Nanobody changes against a Pseudomonas DUF3168 protein

The target was a DUF3168 domain-containing protein from Pseudomonas, possibly one domain of the full protein. Its site combined two helical segments with neighbouring loops.

Target sequence: MSDPGLALQKALLHRLTEPGVISCKVFDCVPEKTRLPYVVMDTEISSNATPISGKKRENRLFYLSVWSNYKGQAEVKRINAEIAAALDRIALSLPADQGRAVSVRVLRTETNREPDGKTYMGSVVLSILTQH

Starting nanobody: QVQLQESGGGLVQSGGSLRLSCAASRNIFDFNYMGWYRQAPGNQRELVASINHLDFTYYVDSVKGRFTISRDIAENTVYLQMNSLNPEDTAVYYCKGYDYIDAPPFDYWGKGTQVTVSS

Here is the predicted structure of the unmutated complex.
């Protein structure tokens, strides 16, 4: 497998599920009937950032969602902050020769109330520059 | 109320093996993670190994390659297989379960089981 996207996803998931890092459970794929709150790793978008005379580079956007049924925004805001603290400017290690995470940045966080009036969604967007 | 009960400790000679068990009174699938901690006399309790809701494992460097944490959801039990034991592994070993579902977040601890490794 030559694309580092899978290695990045695994490394992020491992970081976020280290003991004491994120209060709630973190998933790639949420099992049925999973109790709130939880974090889900959603979408990756990548684009070419390769310098003219250098190794291949890609800028990757990772989207994480936080889901909660707590009454109000406090829980999603707190978990958004936990994610940002865990990931912003982290030195993210990948398996040998799977490429390198040059930088990891939290671009933004958001909170939204879902149309059912009971569910809140937090969002965290990461920018990860990779080199291979 | 969650109860954790450790078993399998004892006296073993250096180079030997022990398997610790931690039986939980509730479904262990519900925990964010479970783990084993140890405390030698005069020291603070330290993390030895953990296993989370995705079955990801973590080990402190001093036990990597020698200890293996696992869980059996059907038996509501977490295990610590300890191989190639040395006297520095002597401690009381505690089982921990972390559960966010009951706000505020709560750590559940067992009573501990003594492991003694003779030279």

Numbering runs sequentially along each chain, without an antibody scheme. All structures and outcomes here were computed, and no affinity was measured.

The target's helices supplied L13, H14, T17, E75 and R78, and its loops included E18 to G20, S23 to F27, R35, P37 and Y70. At the start, the nanobody's CDR2 lay against target L13, H14, T17 and K25 to F27, its CDR1 met P19 and S23, and its CDR3 reached S23, C24, R35, P37, E75 and R78. Each mutant was made from, and compared with, the working design, the best found up to that point.

1. L54F ranked far worse. This CDR2 leucine had only grazed target L13, T17, V26 and F27, and with phenylalanine the nanobody could not be placed reliably. The ring may have been too bulky for that space.

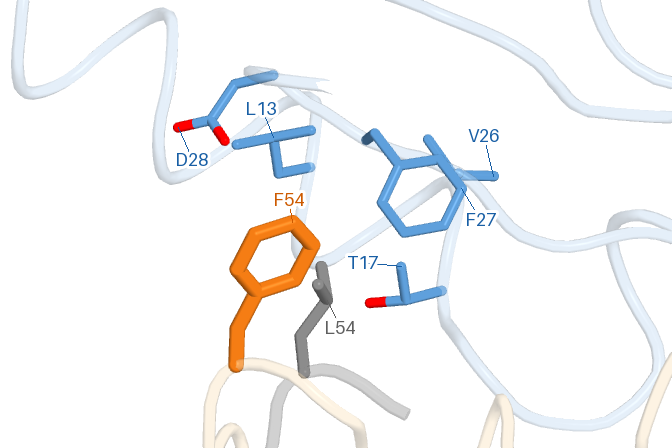
L54F beside target L13, T17, V26, F27 and D28, with the old side chain gray, the new one orange and target residues blue. The close-ups each come from a single predicted structure, whose polar contacts are dashed; the description keeps to bonds found in a majority of the models.

2. Y100I was predicted to be severely damaging. The CDR3 tyrosine had rested against target S23, C24 and P37 while hydrogen bonding to E75 and R78. Isoleucine has neither a ring nor a hydroxyl, which may explain why no dependable complex emerged.

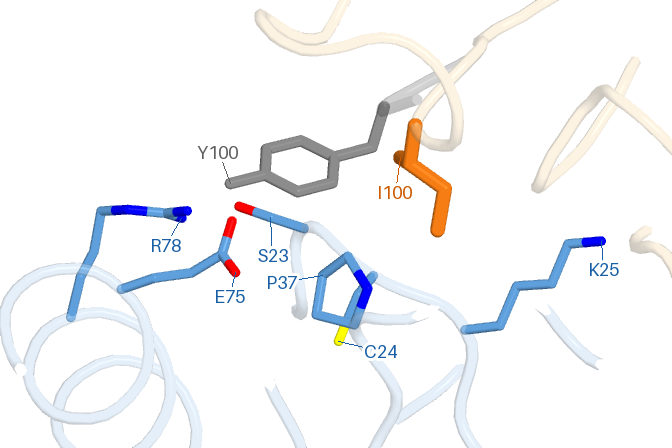
Y100I laid onto the earlier pose, with target S23, C24, K25, P37, E75 and R78.

3. Y100Q brought a large predicted loss and left the binding mode uncertain. Glutamine can form hydrogen bonds, but it is shorter and more flexible than tyrosine, and probably could not both cover target P37 and reach E75 and R78.

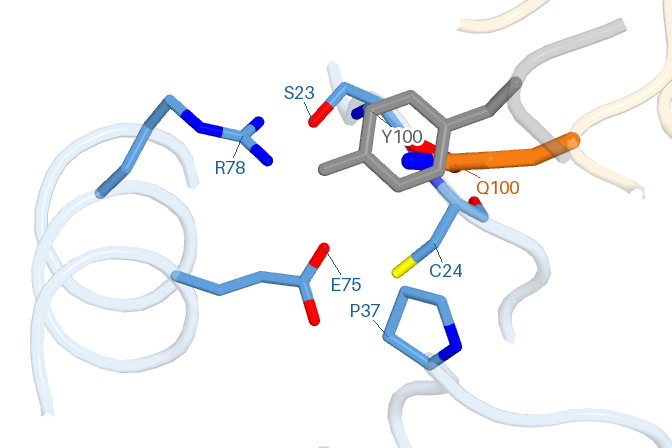
Y100Q near target S23, C24, P37, E75 and R78.

4. S50R+F56Y+I101F ranked worse. In CDR2, S50 had brushed target P19 and F56 had lain against L13 and H14, while I101 in CDR3 had leaned on R35. All three side chains grew, but the resulting placement was unreliable and no single change could be blamed.

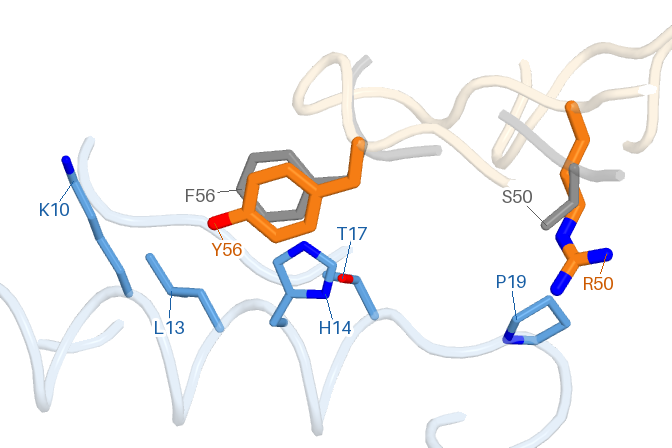
F56Y and S50R with target K10, L13, H14, T17 and P19.

5. F29Y+N52F+L54S was strongly disfavored by the calculation, which found no trustworthy arrangement. CDR1's F29 had only skimmed target K25, and L54 had also made light contact, whereas CDR2's N52 had hydrogen bonded to both the backbone and side chain of target T17. Phenylalanine cannot make those bonds, a plausible cause that this mutant did not isolate.

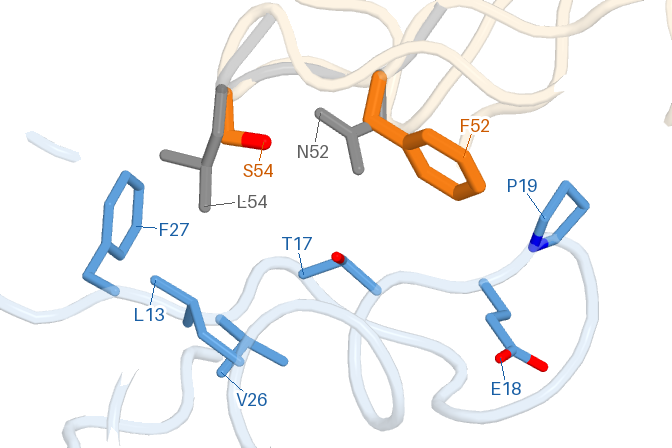
L54S and N52F laid onto the earlier pose, with target L13, T17, E18, P19, V26 and F27.

6. F29D was predicted to be advantageous and entered the working design. A glancing contact with target K25 became a hydrogen bond from the nanobody's backbone. Aspartate may suit the surroundings of a lysine better than a largely unused hydrophobic ring, although no salt bridge appeared.

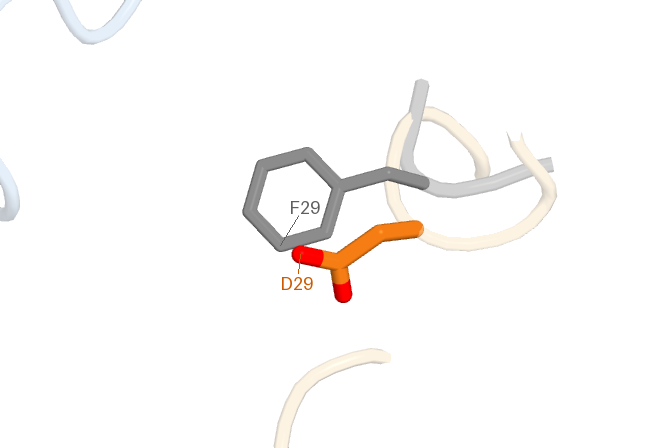
F29D, with no target residue close enough to be drawn.

7. Y100W ranked much worse. Tryptophan still lay against target S23, C24 and P37 and bonded to E75, but now touched R78 without a hydrogen bond. New contacts from nanobody D30 to target R35 and from I101 to P37 did not compensate. Tyrosine's hydroxyl can both donate and accept, whereas the indole NH only donates, which probably mattered between a glutamate and an arginine.

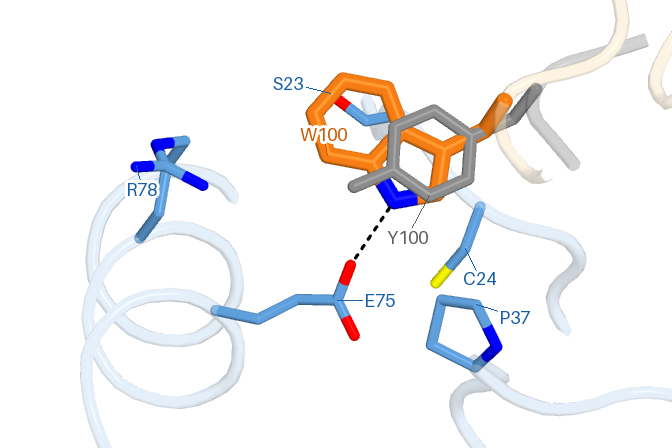
Y100W among target S23, C24, P37, E75 and R78.

8. F56L gave a predicted gain and was carried forward with F29D. Leucine kept the contacts with target L13 and H14, and the backbone of nanobody T57 gained a hydrogen bond to H14. The smaller side chain may have let CDR2 settle closer to the helix.

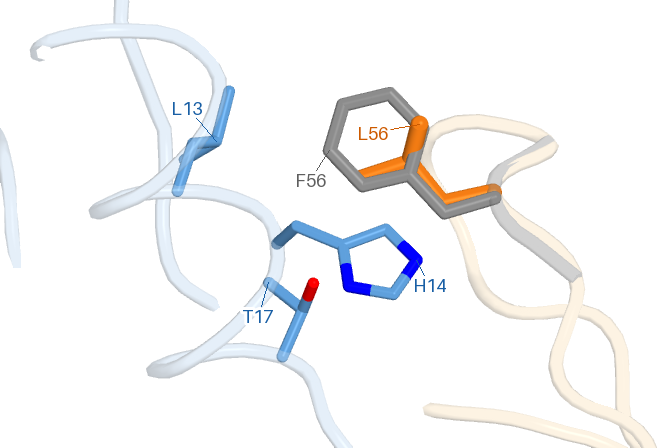
F56L beside target L13, H14 and T17.

9. Y33W was heavily disfavored. Like the tyrosine it replaced in CDR1, tryptophan sat against target P19. Nanobody L47 also came to touch P19, while Y58 lost contact with target E18. The wider ring may have disturbed the fit around this loop, but these small shifts did not explain the size of the loss.

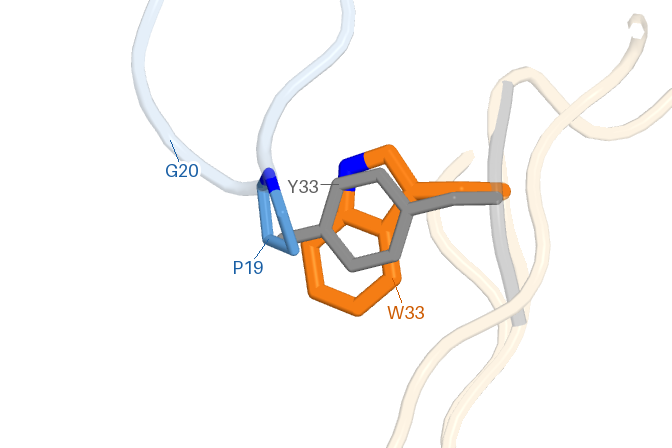
Y33W next to target P19 and G20.

10. H53E was predicted to be very damaging. The CDR2 histidine had lain along target K25, V26 and F27 and hydrogen bonded to the V26 backbone, and without it the complex was poorly defined. Despite the nearby lysine, glutamate was probably a poor substitute for a flat ring able to donate a hydrogen bond.

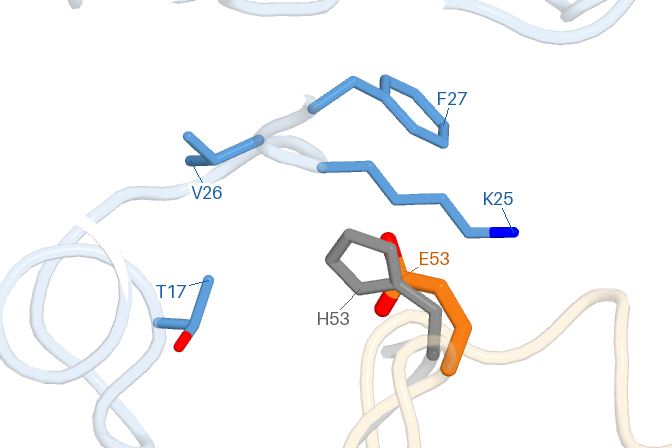
H53E laid onto the earlier pose, with target T17, K25, V26 and F27.

11. I101Y+A103G+P104R ranked better, and all three CDR3 changes joined the working design. Y101 lay against target R35 as isoleucine had, and the backbone of nanobody Y100 gained a hydrogen bond to R35. G103 lightly touched target Y70, E75 and R78, where alanine had made no lasting contact, while position 104 had none before or after. An aromatic ring suits an arginine neighbour, and replacing alanine and proline may have freed the loop, but the credit could not be divided.

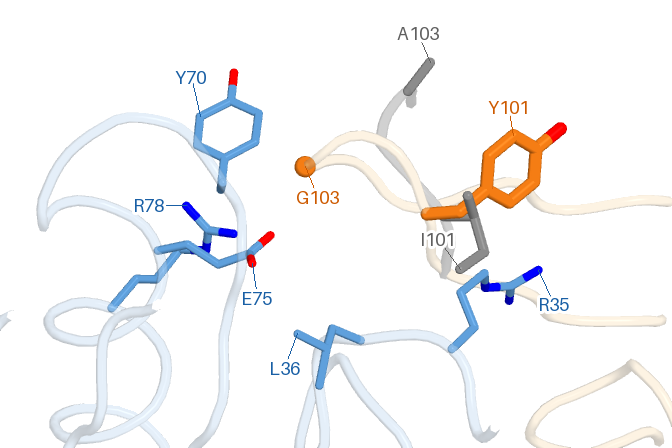
I101Y and A103G with target R35, L36, Y70, E75 and R78.

12. Y98I produced a large predicted loss. The CDR3 tyrosine had hydrogen bonded to the backbone of target S23, and isoleucine held no stable contact. Nanobody N32 also lost its bond to S23, and Y100 lost its contact with P37 and its bond to E75. Y98 therefore seemed to help position other interface residues.

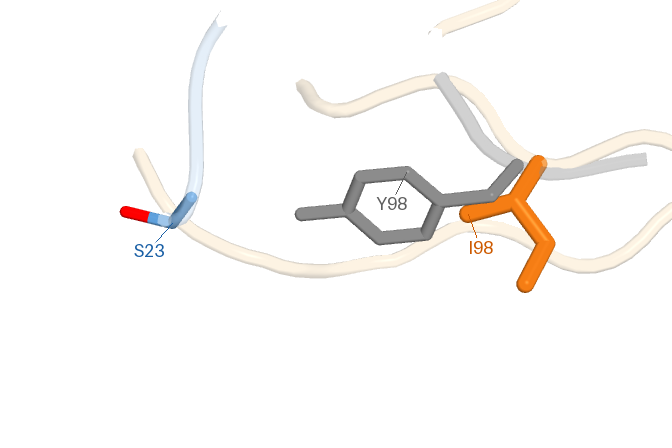
Y98I near target S23.

13. F31L+Y33P+L54I ranked far worse. In CDR1, position 31 lost its faint contact with target K25 and position 33 came off P19, while I54 still met L13 as leucine had. Nanobody N32 lost its bond to the S23 backbone, and Y58 detached from target H14. Proline could have distorted CDR1, though this mutant alone could not separate the changes.

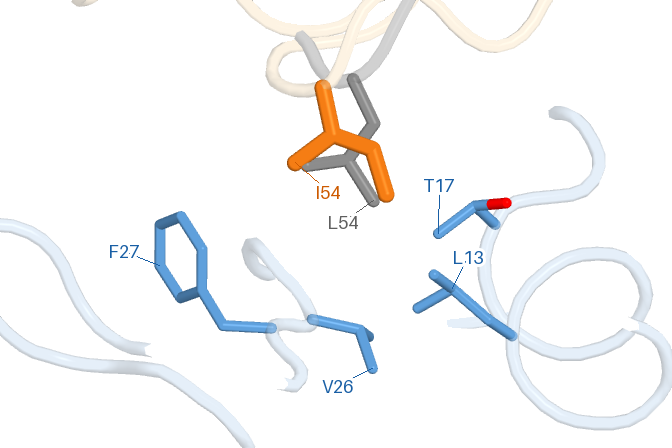
L54I with target L13, T17, V26 and F27.

14. S50Y was disfavored by the calculation. Tyrosine turned a marginal contact with target P19 into a full one, but nanobody L54 came away from target L13, and Y58 no longer touched or bonded to H14. The added bulk apparently displaced CDR2 from the helix, consistent with the poor result of the mutant containing S50R.

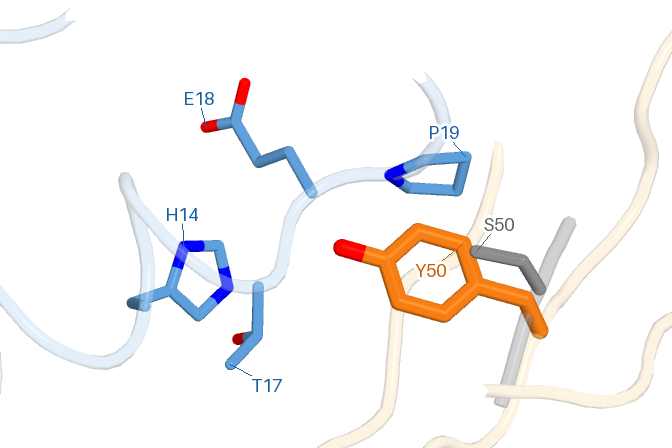
S50Y beside target H14, T17, E18 and P19.

15. Y33P on its own was predicted to be severely damaging. Contact with target P19 vanished, as did the bonds from nanobody N32 and Y58 to the backbones of target S23 and T17, respectively. Nanobody R26 also approached the like-charged target R35. This change could have accounted for the loss in mutant 13 and, with Y33W, suggested that P19 needed a ring of about tyrosine's size.

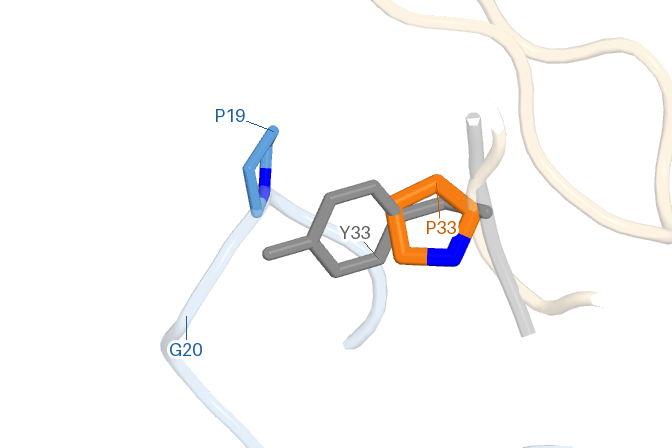
Y33P near target P19 and G20.

16. D30Y was predicted to be tolerated, ranking about level, and was not kept. This CDR1 position went from grazing target K25 to hydrogen bonding with it through the nanobody's backbone. Such different side chains performing alike suggested that the side chain mattered little here.

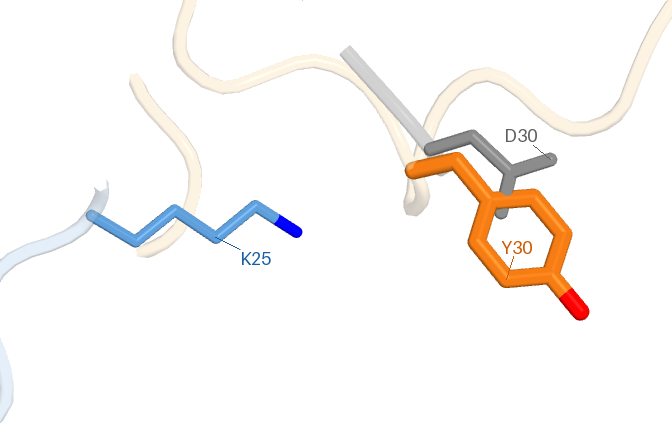
D30Y beside target K25.

17. Y100H ranked worse. Histidine kept the contacts with target S23 and P37 and the bond to E75, and added a bond to the S23 backbone, but the bonds to R78 and R35 disappeared. Nanobody Y58 also lost its bond to the target T17 backbone, and R26 drew near target R35. Like tryptophan, this polar ring appeared unable to bridge E75 and R78.

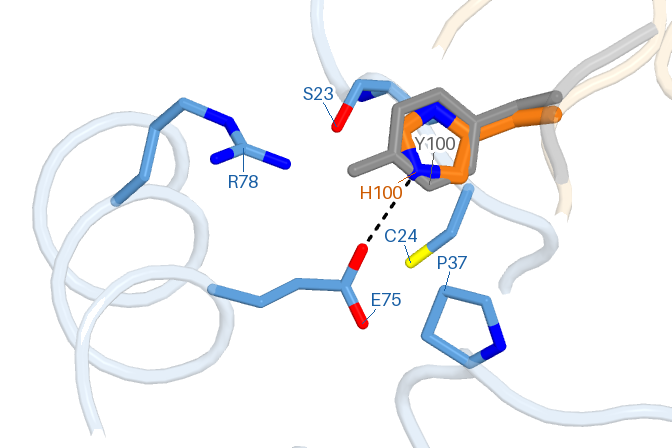
Y100H among target S23, C24, P37, E75 and R78.

The best design overall was mutant 11, carrying F29D+F56L+I101Y+A103G+P104R. It ranked far better than the start and had a confidently predicted interface, in which nanobody D99 formed a salt bridge with target R35 and Y58 lay along target H14, T17, E18 and P19.

Final nanobody: QVQLQESGGGLVQSGGSLRLSCAASRNIDDFNYMGWYRQAPGNQRELVASINHLDLTYYVDSVKGRFTISRDIAENTVYLQMNSLNPEDTAVYYCKGYDYYDGRPFDYWGKGTQVTVSS

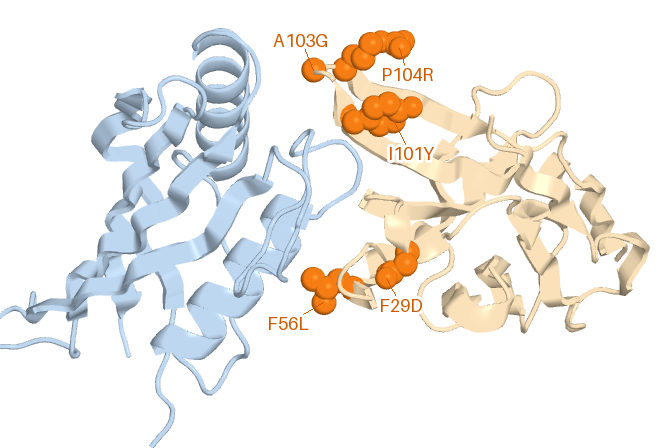
The final complex, with the target pale blue, the nanobody pale orange and side chains that differ from the start as orange spheres.

Against this target, the predictions favored tyrosine at nanobody position 100, covering target S23 and P37 and bonding to both E75 and R78. They also favored Y98 bonding to the S23 backbone, Y33 against P19, and H53 along K25 to F27. At the target's L13 and H14, leucine was preferred to phenylalanine at both 54 and 56. Nanobody N32, N52 and Y58 supplied hydrogen bonds to target S23, T17 and H14, though none was tested alone. Aspartate was preferred to phenylalanine at 29, position 30 appeared permissive, and Y101 against target R35 was supported only together with G103 and R104. The calculations argued against added bulk at 50 or 54, tryptophan or proline at 33, glutamate at 53, isoleucine at 98, and every replacement tried for Y100.